# Editing a minibinder against RimI

The target was the ribosomal protein S18 acetylase RimI from Geodermatophilaceae.

Target sequence: MREESEEPDLRWRTADAADLPFIQVAELDYIRAHEPDQEAAWLAVVDRNRQLWAENLERTTVAEVGGTPVGYGMWAVLEGVATVVTLHVAPAHRRSGLGRRLLDTVGDDARRSGHDVLALGVHRENPARHLYESAGFTLTGEDGDYLLFRRDLDG

Starting binder: SSSDEDDDELIRRFEELERRFMAEEQEAREAGDEALAEGLKFLARRELAAFRFLLQEIERRRQ

A model of the two together, with the target as the first chain:
């Protein structure tokens, strides 16, 4: 498998404010594809979501291929708990292991920041739940249609 | 001096936060703004989901 010399290098960087439109479009695309009946609700609170994203850019890793963002992972401290709040891989790069690498990077950053647990919630029909399970997250509970997961960061 | 007192404070904080989110959602519904009410419900679920992990640890220790 000698694929590295024929592809643009994958690069990692911390997000900045110029990434906010990319995050917002990715979130809206998810809602339209998987929770379309929630689009009005999502729009009604989009400013609160943008504020959350803006406040957590320093806790956000962006993956780039050829200078183009192709994914990101963001964590935030919610009520004292490190929590994955949004994660995205562009369709052309899905099934390439990028989602797992983003989760590992988020977890490492949270651990270095002093957290020993990473939490998240995911809709039960969201196929990303399988990614979380493979990345060492375990189911801890449910809230409506949402599954609650945790991953221990210390070992 | 007691981890039970710390746990009780966390429980009180969670209950207060939950009541605040429920009141905010109810206000939106009473105003007839169903889209806002549903959006606030989603925001509350995200905020409270992380907190529920802490409560599960407390319950485990008390049993």

None of these binders was made or tested, so all structures and binding effects are predictions.

## Helix 2 and the target's strands

The variant with R45→D and E47→N was predicted to lower affinity sharply and gave no reliable pose. In the starting template, binder R45 formed a salt bridge with target D143, while binder E47 sat near the like-charged target E79. Putting an acid opposite D143 plausibly caused repulsion, although the edits were not separated.

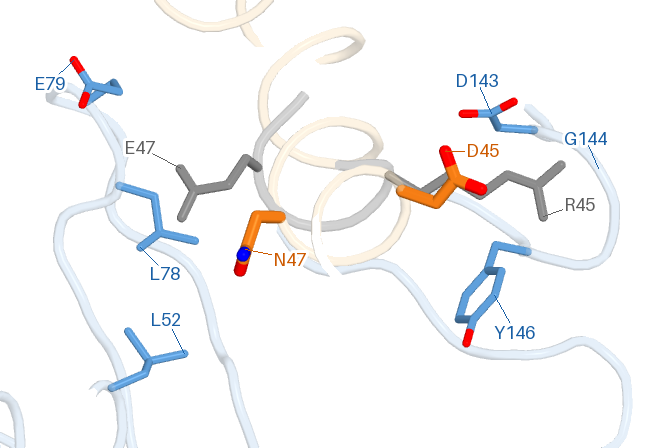
Binder edits R45→D and E47→N near target D143 and E79, with old side chains gray, new ones orange and target residues blue. Each close-up shows one of several predicted models, with close polar atoms joined by dashes; the description keeps to bonds found in a majority of the models.

A49→L was expected to leave the complex about as stable as before. The alanine had only grazed target L148, whereas leucine packed against target L120, G121 and L148. Binder R46 and F53 also gained packing, but binder F42 lost target Y146, perhaps offsetting the gains. The template was unchanged.

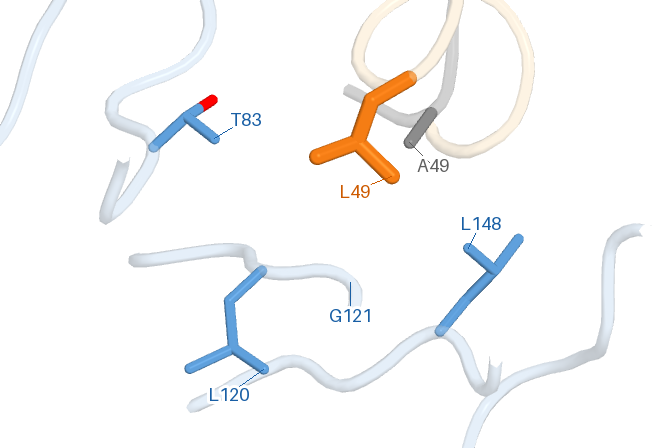
Binder edit A49→L beside target L120, G121 and L148.

Versus the template, Q56→N was probably an equally good binder, and it was not kept. The shorter amide retained the hydrogen bond to the backbone of target T140 but lost the packing against that residue, which apparently mattered little.

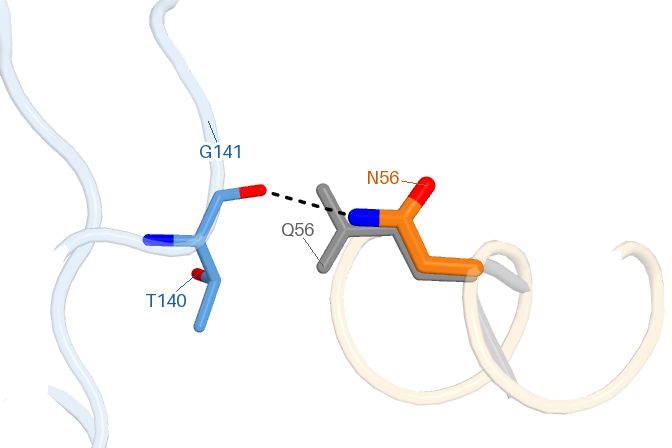
Binder edit Q56→N beside target T140 and G141.

## Around the target's A41 and V45

G39→E made the predicted interaction far weaker, and no dependable pose emerged. The glycine, in binder helix 2, lay just within reach of target A41 and V45. Glycine can let helices approach closely, so a glutamate probably had no room.

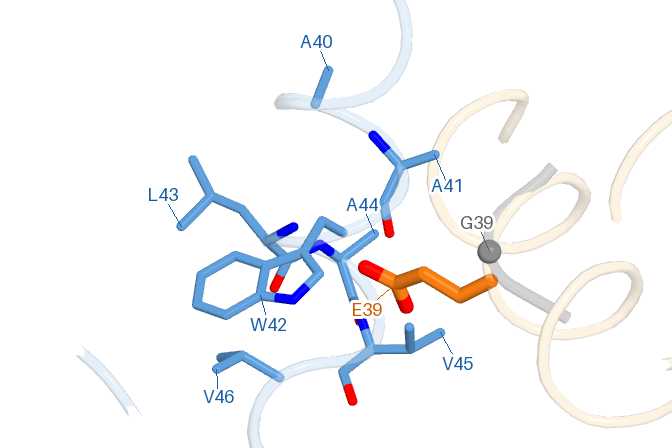
Binder edit G39→E laid onto the template's pose, near target A41, A44 and V45.

With L36→K and E57→L in place, the binder appeared to underperform the template in the prediction. Binder position 36 only brushed target A44 and V45 with either side chain, while leucine at 57 gave up the salt bridge to target R150. That loss seemed the likelier cause, despite new packing of binder L40 on target V45, but neither edit was tried alone.

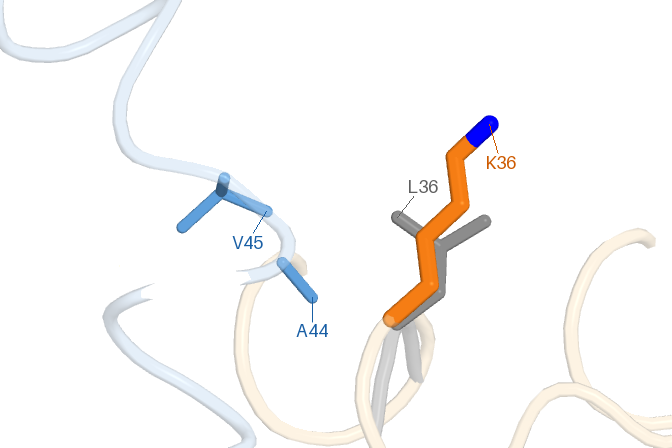
Binder edit L36→K beside target A44 and V45.

With F42→M and F51→M applied, modelled binding was enhanced, and this variant became the template. Binder position 42 switched from target Y146 to target A41 and W42, while M51 packed on target E79 as the phenylalanine had. Binder R46 also gained target L52 and V85. Flexible methionines may have fitted better than rigid rings, though the credit belonged to the pair.

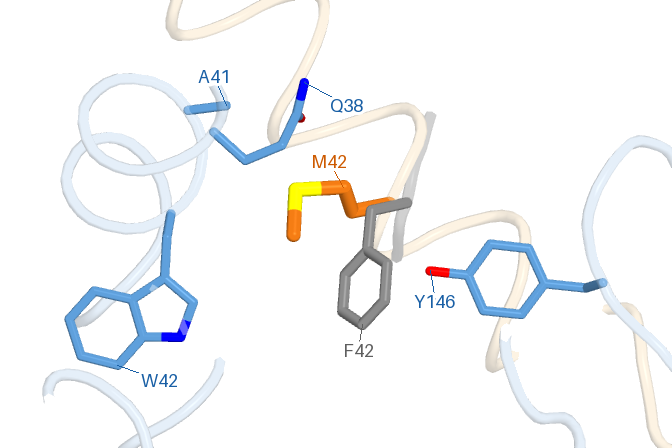
Binder edit F42→M among target Q38, A41, W42 and Y146.

The variant with E24→L and G39→Q was computed to lower affinity greatly and could not be placed reliably. Leucine could not replace binder E24's salt bridge with target R48, and glutamine added bulk opposite target A41 and V45. Crowding could have been enough, given the glutamate result at 39.

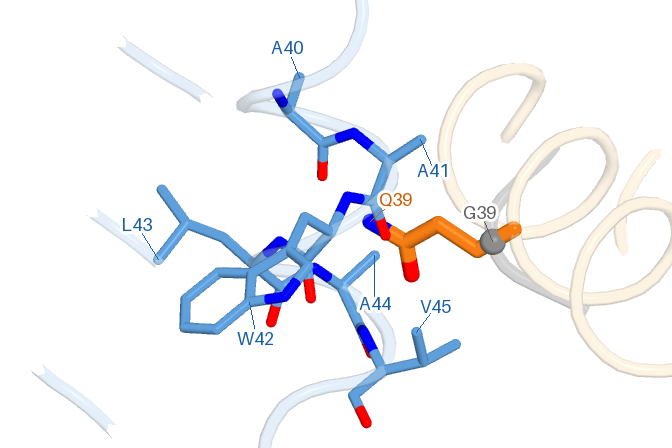
Binder edit G39→Q laid onto the template's pose, near target A41, A44 and V45.

L17→V with Q56→L was expected to leave the complex essentially unchanged, so the template stayed. Valine in binder helix 1 still packed on target E79. In this template, binder Q56 made only glancing contact with target T140 and G141, and leucine did the same.

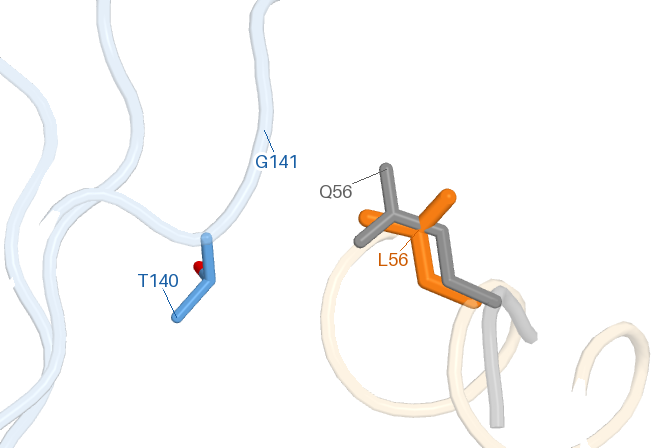
Binder edit Q56→L beside target T140 and G141.

Versus the template, the variant with L17→M and G39→A was predicted to be a much weaker binder, with no trustworthy pose. Binder L17 had packed on target E79, but that position had just tolerated valine. Suspicion therefore fell on binder position 39, where even a methyl group may have been too much beside target A41 and V45.

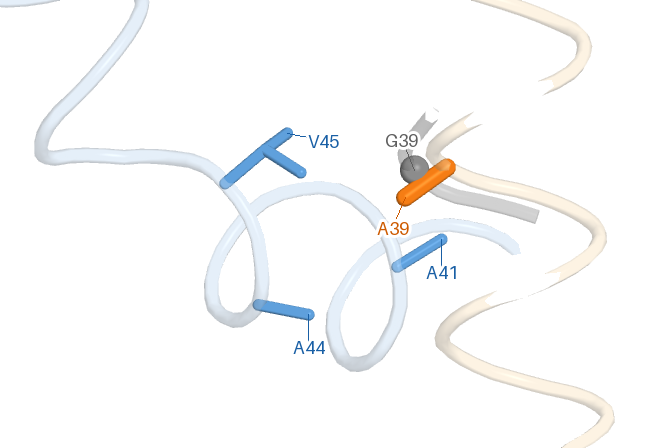
Binder edit G39→A beside target A41, A44 and V45.

## Around the target's L148, D143 and T140

Together, A49→L and F53→V made the predicted interaction stronger, and both entered the template. Where alanine had scarcely reached target L148, leucine packed on target A119, L120, G121 and L148. Binder position 53 moved from target T140 to target A119, L148 and R150, and binder Q56 gained a hydrogen bond to the backbone of target G141.

A49→L alone had been neutral in the starting design. Shrinking its neighbor one helical turn away may have let the leucine settle against the strands, but F53→V was never tried alone, and the methionines were now present too.

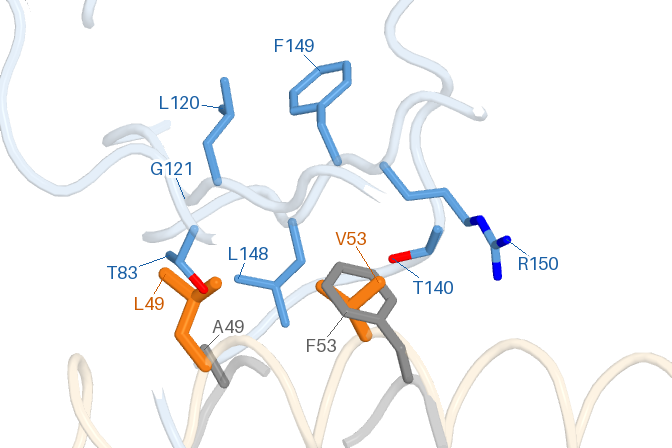
Binder edits A49→L and F53→V near target L120, G121, T140, L148 and R150.

With L43→D and Q56→L in place, the binder appeared to match the template's predicted affinity, and neither edit was kept. Aspartate traded packing on target V45 and R48 for a salt bridge with that arginine. Leucine at 56 still packed on target T140 and G141 but lost the hydrogen bonds to T140 and the G141 and E142 backbone. Either the changes cancelled or those bonds contributed little.

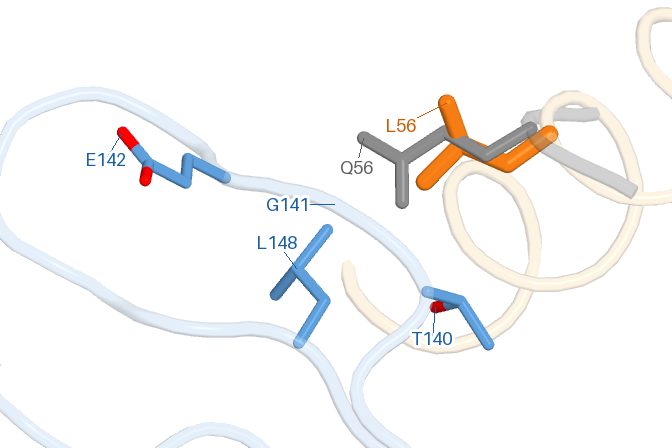
Binder edit Q56→L beside target T140, G141 and E142.

With R45→K and R46→F applied, computed binding was maintained, and the template stood. Lysine lost the salt bridge to target D143 and the packing on target Y146. Phenylalanine lost binder R46's hydrogen bond to target N49 but packed on target L52, L78 and V85, a hydrophobic patch that may have compensated.

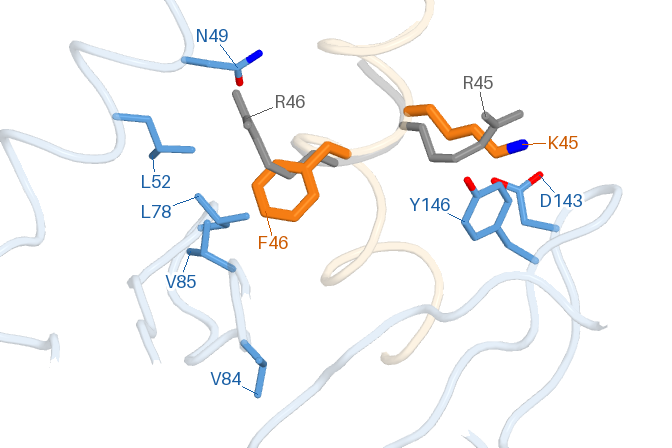
Binder edits R45→K and R46→F near target N49, L52, L78, V85, D143 and Y146.

The variant with L43→Y and L49→F was predicted to preserve affinity and was not adopted. Tyrosine kept the packing on target R48 but lost target V45, which binder L40 picked up. Phenylalanine retained target G121 and L148 while exchanging A119 and L120 for Y146. The rings seemed to redistribute contacts without improving the fit.

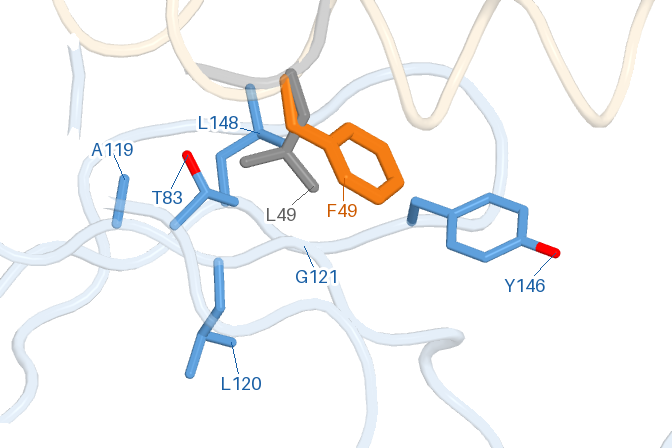
Binder edit L49→F among target A119, L120, G121, Y146 and L148.

## The rim and center of the interface

L36→F was expected to leave the strength of the complex about the same, so it was not carried forward. The ring packed on target A44 and V45, which leucine had only skimmed. Farther along the helix, binder Q56 lost its contacts with target G141 and E142, perhaps balancing that gain.

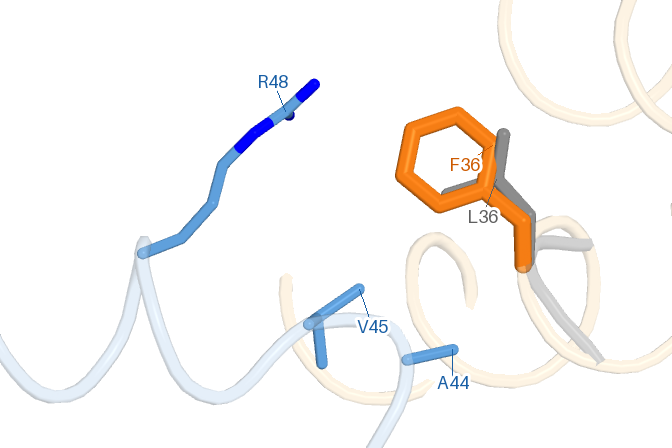
Binder edit L36→F beside target A44, V45 and R48.

Versus the template, L17→E was modelled as an equally good binder and was not kept. It replaced packing on target E79 with a like charge nearby. The contacts did not explain the absence of a penalty.

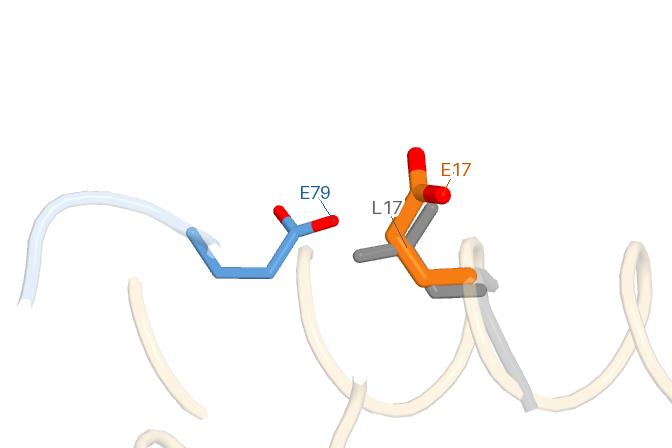
Binder edit L17→E beside target E79.

A50→G made the predicted interaction stronger and joined the template. Alanine had packed on target V81, whereas glycine only lightly touched target V81, T83 and A119. Binder R46 gained packing on target L78 and binder E47 on target E79, while binder E24 lost its salt bridge to target R48 and binder L49 lost target G121. Glycine usually costs helix stability, but removing the methyl may have let helix 2 sit closer.

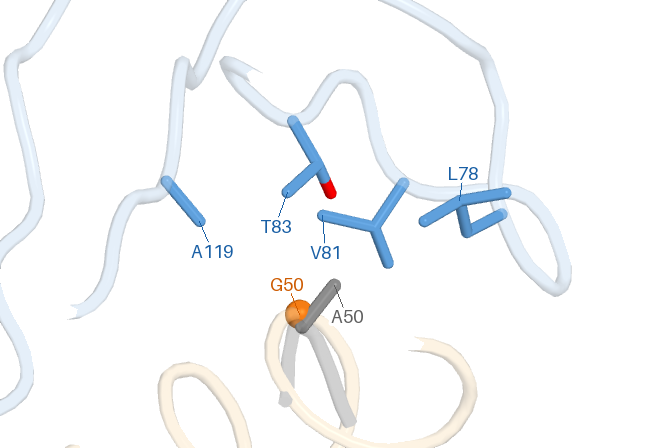
Binder edit A50→G near target L78, V81, T83 and A119.

With L49→S and G50→A in place, the binder was predicted to underperform the template. Serine gave up leucine's packing on target A119, L120 and L148, alanine returned to target V81, and binder V53 lost target L148. Undoing the glycine edit probably contributed, and the small, polar serine may have added to the cost.

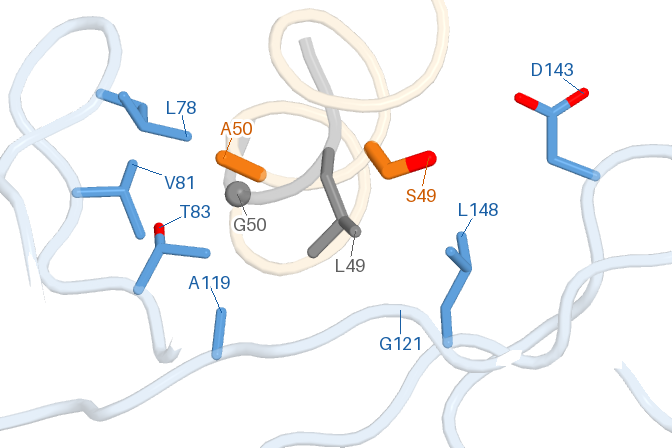
Binder edits L49→S and G50→A near target V81, A119, D143 and L148.

With G39→D and Q56→S applied, computed binding was greatly reduced. Aspartate formed a salt bridge with target R48, but binder A35 lost target A40, and binder M42 lost target A41 and W42. Serine kept hydrogen bonds to target T140 while losing G141 and E142. Since binder position 56 had tolerated other changes, the likelier explanation was that aspartate pushed the helices apart.

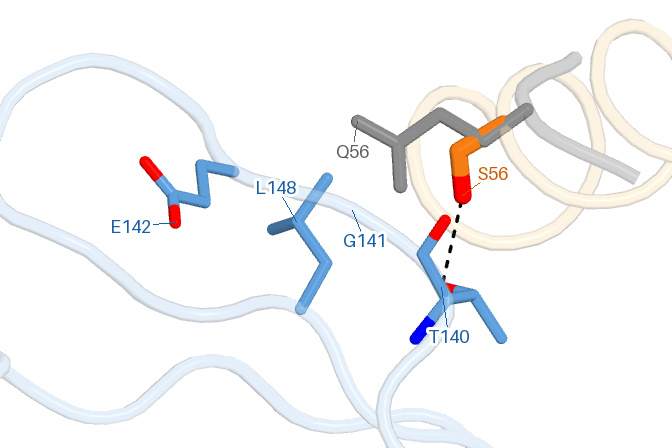
Binder edit Q56→S beside target T140, G141 and E142.

## What this target wants from a binder

The best design carried F42→M, A49→L, F51→M, F53→V and A50→G. It was predicted to bind far better than the start, with a confidently modelled interface.

Final binder: SSSDEDDDELIRRFEELERRFMAEEQEAREAGDEALAEGLKMLARRELLGMRVLLQEIERRRQ

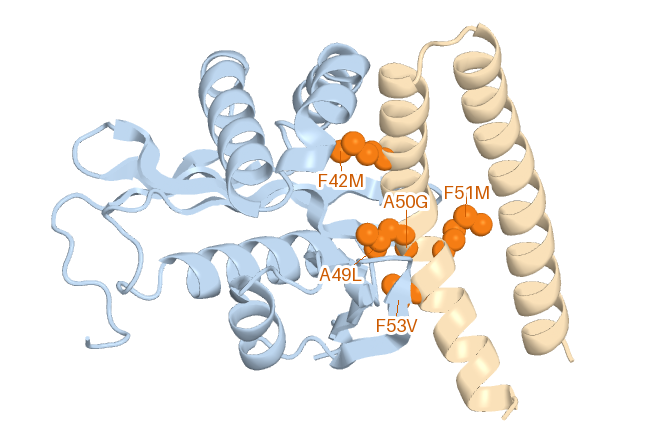
The whole final complex, with the target pale blue, the binder pale orange and side chains that differ from the start as orange spheres.

The predictions favored an interface carried by binder helix 2, with glycine at 39 facing target A41 and V45 and glycine at 50 facing target V81. They also favored two hydrophobic pairs in the binder: L49 with the smaller V53 against target A119 and L148, and methionines at 42 and 51 against target W42 and E79, respectively.

In the final model, binder R13 and R52 formed salt bridges with target E79 and D143, and binder R46 hydrogen-bonded to target N49, though none was edited in isolation. Binder positions 17, 36, 43 and 56 each accepted some substitutions without a predicted gain.

Above all, the predictions argued against a side chain at binder position 39, since every variant carrying one fared far worse. Less certainly, because these came from paired edits, they disfavored an acid at 45, serine at 49 and losing the acid at 57.